# Mutating a nanobody against a Brassicaceae S-protein homolog

The target was an S-protein homolog from Brassicaceae: MNNLFIFLILFSLCIEHTIGGEIKLVLVNELHNKVLAIRCKSKNDNLGDHDLRVGQSKRFEFSDNVWKTTLFWCNMWQAPSYRVHQRFDAYRSKWKRHLDPTYFWIAREDGVYFREDELYGYKPPVKRYDWNHTAP

The starting nanobody, numbered sequentially along its chain, was: QVKLEESGGGLVQAGRSLRLSCAASEHKNSIARMGWFRQAPGKERESVAVINFKDGITSYADSVKGRFTISRDNAKKTLYLQMNSLKPEDTAVYYCAASTGAFFDYGSWGQGTQVTVSS

In silico complex, binder last:
Amino acid sequence: MNNLFIFLILFSLCIEHTIGGEIKLVLVNELHNKVLAIRCKSKNDNLGDHDLRVGQSKRFEFSDNVWKTTLFWCNMWQAPSYRVHQRFDAYRSKWKRHLDPTYFWIAREDGVYFREDELYGYKPPVKRYDWNHTAP
Amino acid sequence: QVKLEESGGGLVQAGRSLRLSCAASEHKNSIARMGWFRQAPGKERESVAVINFKDGITSYADSVKGRFTISRDNAKKTLYLQMNSLKPEDTAVYYCAASTGAFFDYGSWGQGTQVTVSS
Repeated sequence: MNNLFIFLILFSLCIEHTIGGEIKLVLVNELHNKVLAIRCKSKNDNLGDHDLRVGQSKRFEFSDNVWKTTLFWCNMWQAPSYRVHQRFDAYRSKWKRHLDPTYFWIAREDGVYFREDELYGYKPPVKRYDWNHTAP
Repeated sequence: QVKLEESGGGLVQAGRSLRLSCAASEHKNSIARMGWFRQAPGKERESVAVINFKDGITSYADSVKGRFTISRDNAKKTLYLQMNSLKPEDTAVYYCAASTGAFFDYGSWGQGTQVTVSS
């Protein structure tokens, strides 16, 4: 058994574990003084609850399903009251236009901003949502 | 259900300090977050401080930042709130609360402890 054959077997196993890394979803806390609580889910996957300090980000990696119907939606809450919040679609398979895209969702004081990485240049984030405010 | 018991409240002069404790009972489900909440007469209950048990990240209401510190002692299963530079506006019943599972809903609450800050 030569080292190349063993390497190819190990490489194949590594590829299977990294299939979920085709799409990158990054949530960023650009608030001035609040912790951001986040949760992202799909029909079959829960990416968990995470708290982000000011300036922190959380990166998730995943791949589309075989039918190209993947949807991830995310919730963002401003801690500790959680009354300032937003829910939005964070990724849909039909949005994918190139290999290994990265989607950024950025919490700012005035709303939730979006950008996608660009192979051919930088594009600044665009506000997609205002914050919702839960009545007491 | 986690059983929570607060202690350490009382009457204190403005500018002084007070430390609240919250003892948590044994529980099969892991606690995801714990927090301190307060309710003054005629007002809605508000969040004061929250700590995430997974990573220790803390968050504070703007009205208490720099004065209050939330902390925990895992060995004693106790949550603390150190309250420094107390103001009459801090007068309230203080509650300890715990959330289990994946949500920010606090399903377990203590009975509350009164804090009164005199001018």

All structures and binding outcomes described here were computed, and none was measured experimentally.

## 1. A102F

The first candidate carried A102F in the binder's CDR3, where alanine grazed target R39. Predicted binding was essentially unchanged, and the mutation was not kept. Phenylalanine also only grazed R39, and a new hydrogen bond from the backbone of binder R45 to target R83 brought no evident benefit.

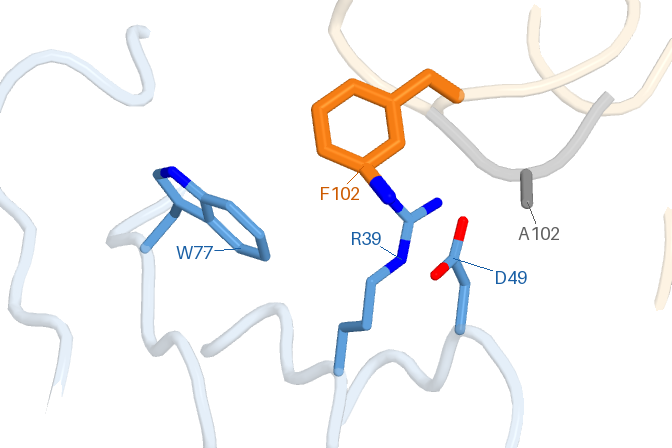
A102F, with the old side chain in gray, the new one in orange and target R39, D49 and W77 in blue. Each close-up shows one of several predicted models, with close polar atoms joined by dashes; some don't hold up in repeat predictions, and the text doesn't count them.

## 2. F103Y

F103Y added a hydroxyl to the next CDR3 residue, which lightly touched target D49. The candidate ranked about level with the starting design, which was retained. Tyrosine made only marginal contact with target R39 and D49, while binder R33 lost its salt bridge to target D51.

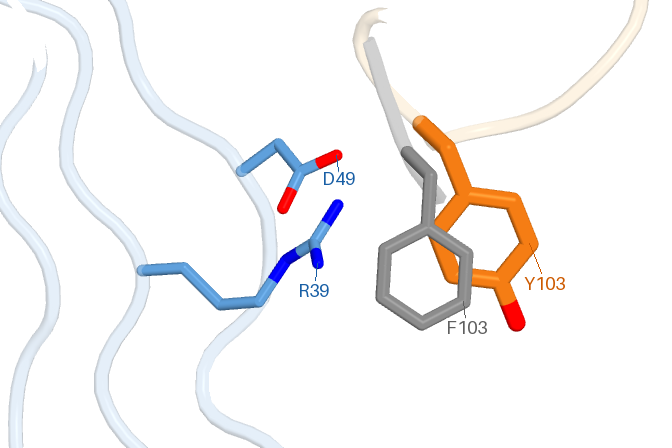
F103Y beside target R39 and D49.

## 3. S59Q

In CDR2, S59Q lengthened a serine that rested against target V35, A79 and P80. The modelled interface deteriorated sharply. The binder could not be placed reliably, possibly because glutamine needed more room than this nonpolar patch allowed.

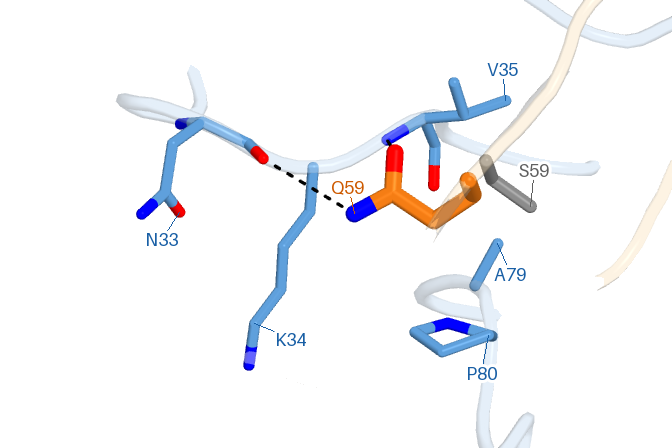
S59Q with target V35, A79 and P80.

## 4. N52R

N52R replaced a CDR2 asparagine that lay against target D51 and hydrogen-bonded to it. Predicted binding was far weaker, and no dependable pose emerged. Although arginine complements aspartate in charge, it was probably too long for this close contact.

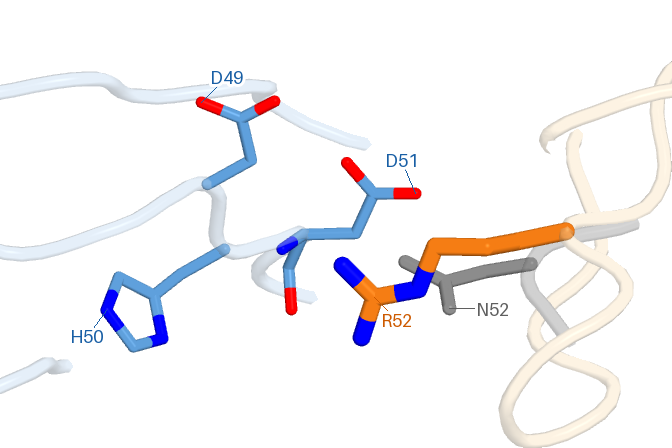
N52R near target D49, H50 and D51.

## 5. Y106P

Y106P put proline in place of a CDR3 tyrosine that brushed target Y82. The candidate ranked better and became the best design so far. Proline had no persistent target contact, so contacts did not explain the gain; its ring may have restrained the loop in a useful shape.

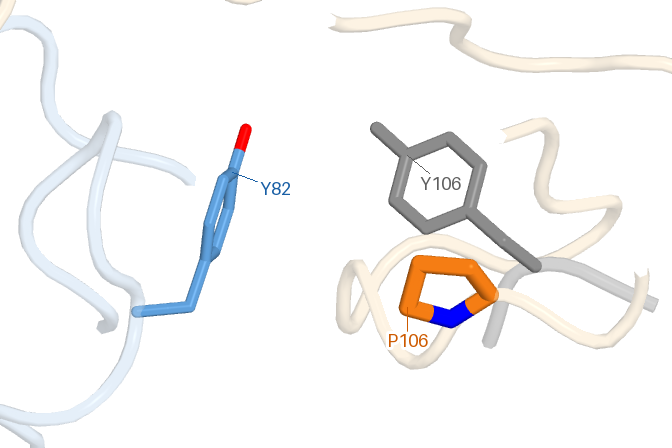
Y106P and target Y82.

## 6. S59D

On the Y106P background, S59D introduced a charge where the CDR2 serine met target V35, A79 and P80. The mutation was predicted to weaken binding greatly and left the binder's placement uncertain. Aspartate, like glutamine, is larger than serine, and burying its charge may have added a further cost.

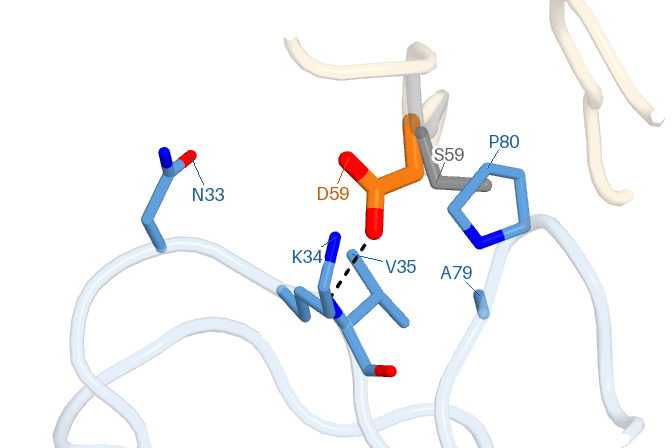
S59D with target V35, A79 and P80.

## 7. I57D

The CDR2 isoleucine replaced in I57D lay across target V35, D51 and R53. This candidate ranked far worse, with no trustworthy model of the complex. Any attraction to R53 was probably outweighed by the loss of nonpolar packing and by repulsion from D51.

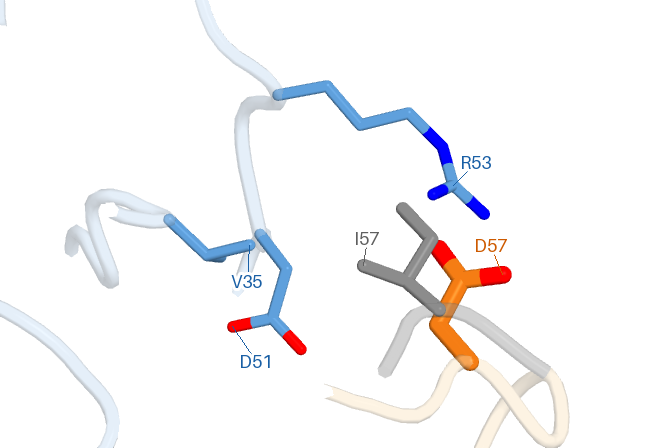
I57D among target V35, D51 and R53.

## 8. A102I

A102I enlarged the CDR3 alanine, which now made glancing contact with target R39, D49 and W77. The modelled interface improved, and the mutation was carried forward with Y106P. Isoleucine settled against target D49, W77 and Y82, although binder D62 lost a hydrogen bond to target N33. Its compact, branched shape apparently suited this partly aromatic surface, whereas phenylalanine had offered no gain in the starting design.

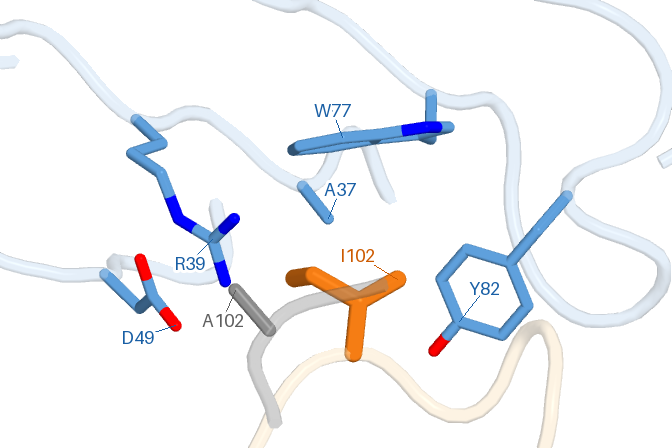
A102I with target A37, R39, D49, W77 and Y82.

## 9. G101K

G101K placed lysine at a CDR3 glycine that skimmed target D49. The candidate was predicted to bind much more weakly. Lysine formed no lasting contact with D49 or any other target residue, and the loop may have depended on glycine's small size or backbone freedom.

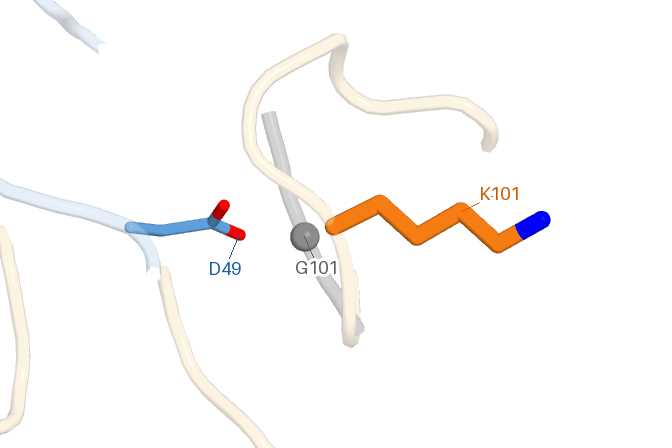
G101K beside target D49.

## 10. F103D

F103D exchanged the CDR3 phenylalanine, by then resting on target Y82, for aspartate. Predicted binding was stronger, and F103D joined Y106P and A102I in the best design so far. Aspartate itself held no stable target contact. Elsewhere, binder S47 gained a hydrogen bond to the backbone of target S81, binder V50 met target Y82, and binder D62 regained its bond to target N33. Removing the ring, which tyrosine had preserved, may have let neighbouring surfaces fit more closely.

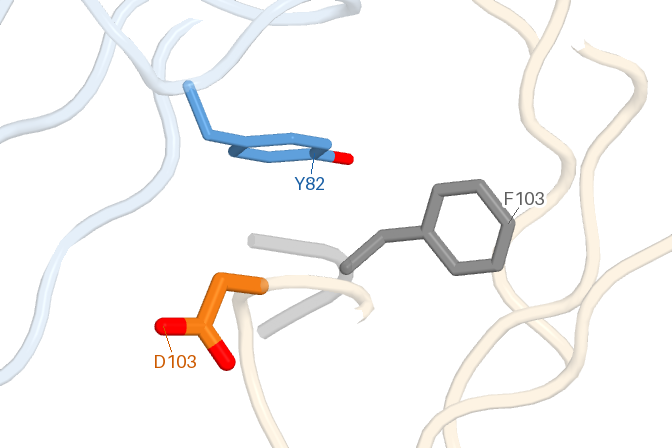
F103D and target Y82.

## 11. R33H

In CDR1, R33H altered the arginine that formed a salt bridge with target D51. The candidate ranked worse than the best design so far. Histidine still hydrogen-bonded to D51 but, being mostly uncharged, probably replaced only part of the attraction.

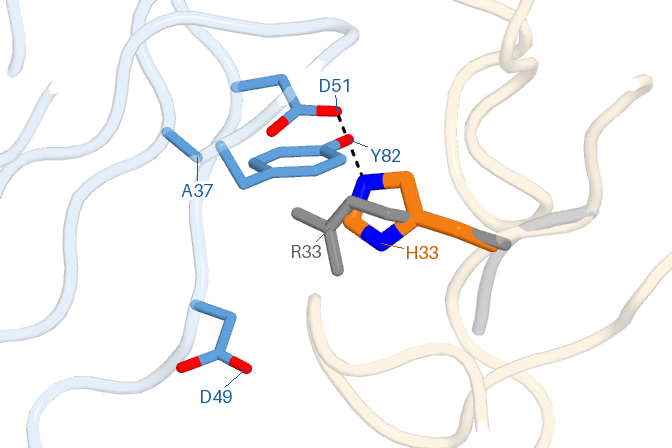
R33H with target A37, D49, D51 and Y82.

## 12. I102Y

I102Y substituted tyrosine for the CDR3 isoleucine seated against target A37, D49, W77 and Y82. Predicted binding became far weaker. Tyrosine kept those contacts and added hydrogen bonds to target D51 and the backbone of target I38 and H50, while binder D62 lost its bond to target N33. The contacts did not readily explain so large a decline, though accommodating the ring may have strained the fit.

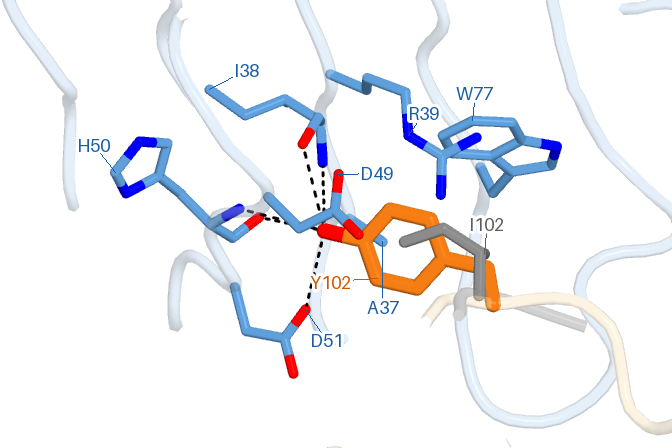
I102Y among target A37, I38, D49, H50, D51 and W77.

## 13. S59V

S59V offered a nonpolar side chain to target V35, A79 and P80, the partners of the CDR2 serine. The modelled interface deteriorated severely. Valine touched the same residues, but binder V50 lost contact with target P80, and binder D62 lost its salt bridge to target K34. Even modest extra bulk seemed to displace the surrounding interface.

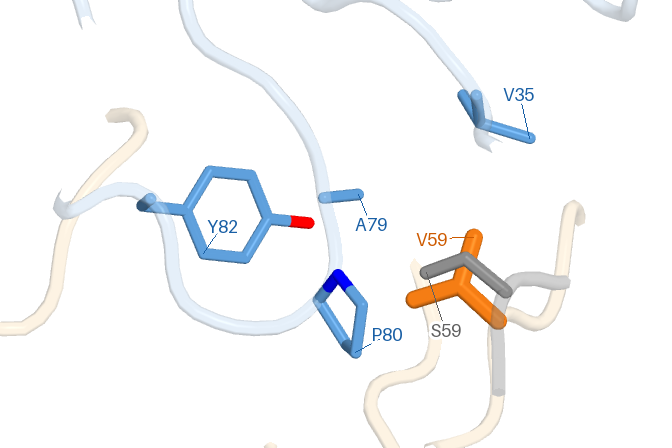
S59V with target V35, A79, P80 and Y82.

## 14. G101P

G101P constrained the CDR3 glycine, which lay at the fringe of target R39 and D49. The mutation was predicted to weaken binding. Proline reached target Y82, and binder R33 gained a salt bridge to target D49. However, binder I102 lost its packing against target A37 and D49, and binder S47 its bond to target S81. As with lysine, replacing glycine may have disturbed the loop's shape.

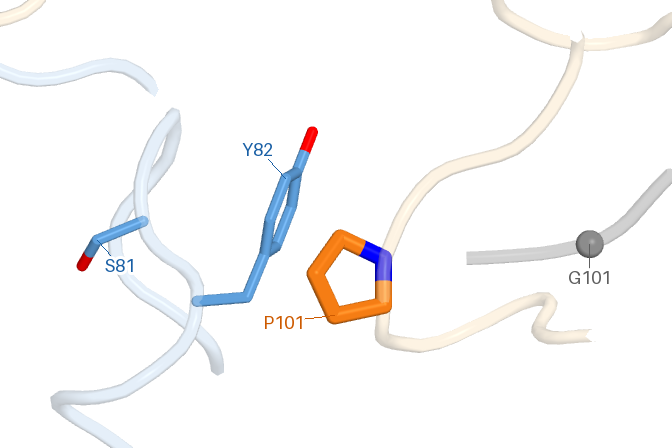
G101P near target S81 and Y82, with the previous binder superimposed on the new pose.

## 15. R33A

R33A truncated the CDR1 arginine that paired with target D51. The candidate ranked far worse, and its binding arrangement could not be established. The greater penalty than with histidine suggested that a hydrogen bond to D51 preserved some of the salt bridge's value, while alanine preserved none.

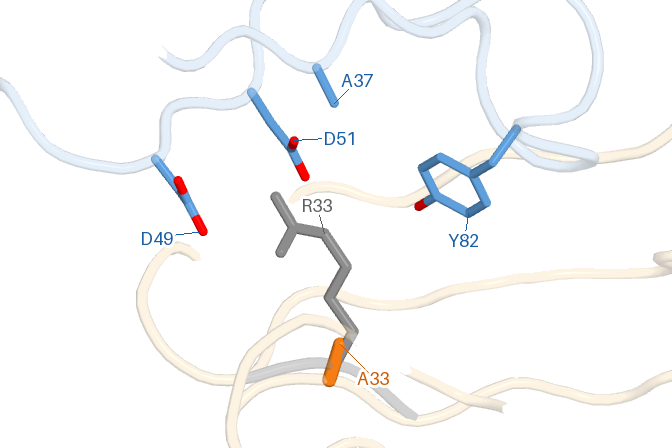
R33A superimposed on the earlier design's pose, with target A37, D49, D51 and Y82.

## 16. V50F

V50F enlarged a CDR2 valine in contact with target P80 and Y82. Much weaker binding was predicted. Phenylalanine retained both partners, but binder S47 lost its bond to target S81, and binder I102 its contact with target A37. The ring probably crowded an already filled space.

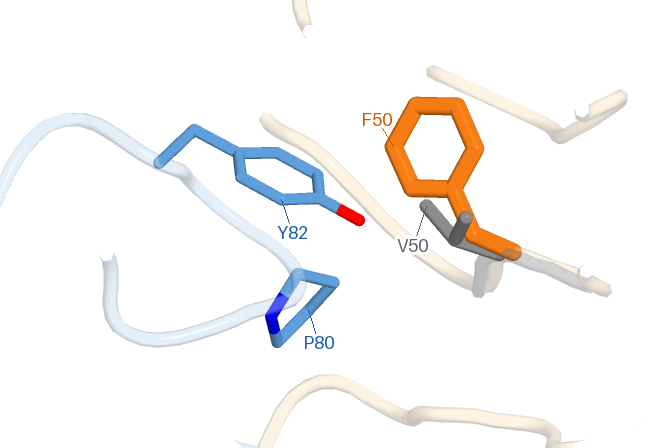
V50F against target P80 and Y82.

## 17. I102M

I102M introduced a flexible, unbranched side chain where the CDR3 isoleucine met target A37, D49, W77 and Y82. The modelled interface deteriorated greatly. Methionine kept all these partners except Y82, which instead hydrogen-bonded to binder R33, and binder E44 lost its salt bridge to target R83. Nonpolar character alone appeared insufficient without isoleucine's shape.

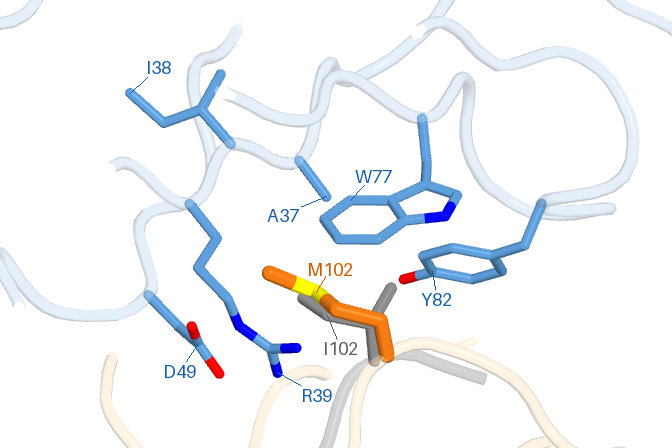
I102M with target A37, D49, W77 and Y82.

## The final design and the target's preferences

The best design overall was candidate 10, A102I/F103D/Y106P, which ranked far better than the starting nanobody.

Its sequence was: QVKLEESGGGLVQAGRSLRLSCAASEHKNSIARMGWFRQAPGKERESVAVINFKDGITSYADSVKGRFTISRDNAKKTLYLQMNSLKPEDTAVYYCAASTGIDFDPGSWGQGTQVTVSS

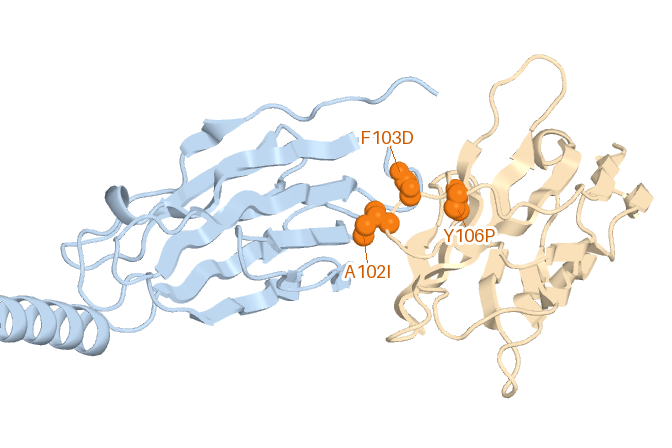
The final complex, with the target in pale blue, the binder in pale orange and the mutated side chains as orange spheres.

The predictions favored arginine at binder position 33 and asparagine at 52 as partners for target D51. Across target V35, A79, P80 and Y82, they favored a close-fitting CDR2, with nonpolar I57, moderately sized V50 and small S59. The binder's framework, which was never mutated, extended the confidently modelled interface: E44 and R45 engaged target R83, S47 bonded to the backbone of target P80 and S81, and D62 and K65 held the target loop containing N33 and K34.

All the retained mutations lay in CDR3. There the predictions favored branched isoleucine at 102 against target A37, D49, W77 and Y82, with glycine at 101 and binder F104 also resting on Y82. Aspartate at 103 and proline at 106 outranked the original aromatic residues, apparently through indirect effects. The predictions argued against enlarging binder residues 50, 52 or 59, making 57 acidic, removing the charge at 33, replacing the glycine at 101, or exchanging I102 for tyrosine or methionine, even where a replacement added contacts of its own.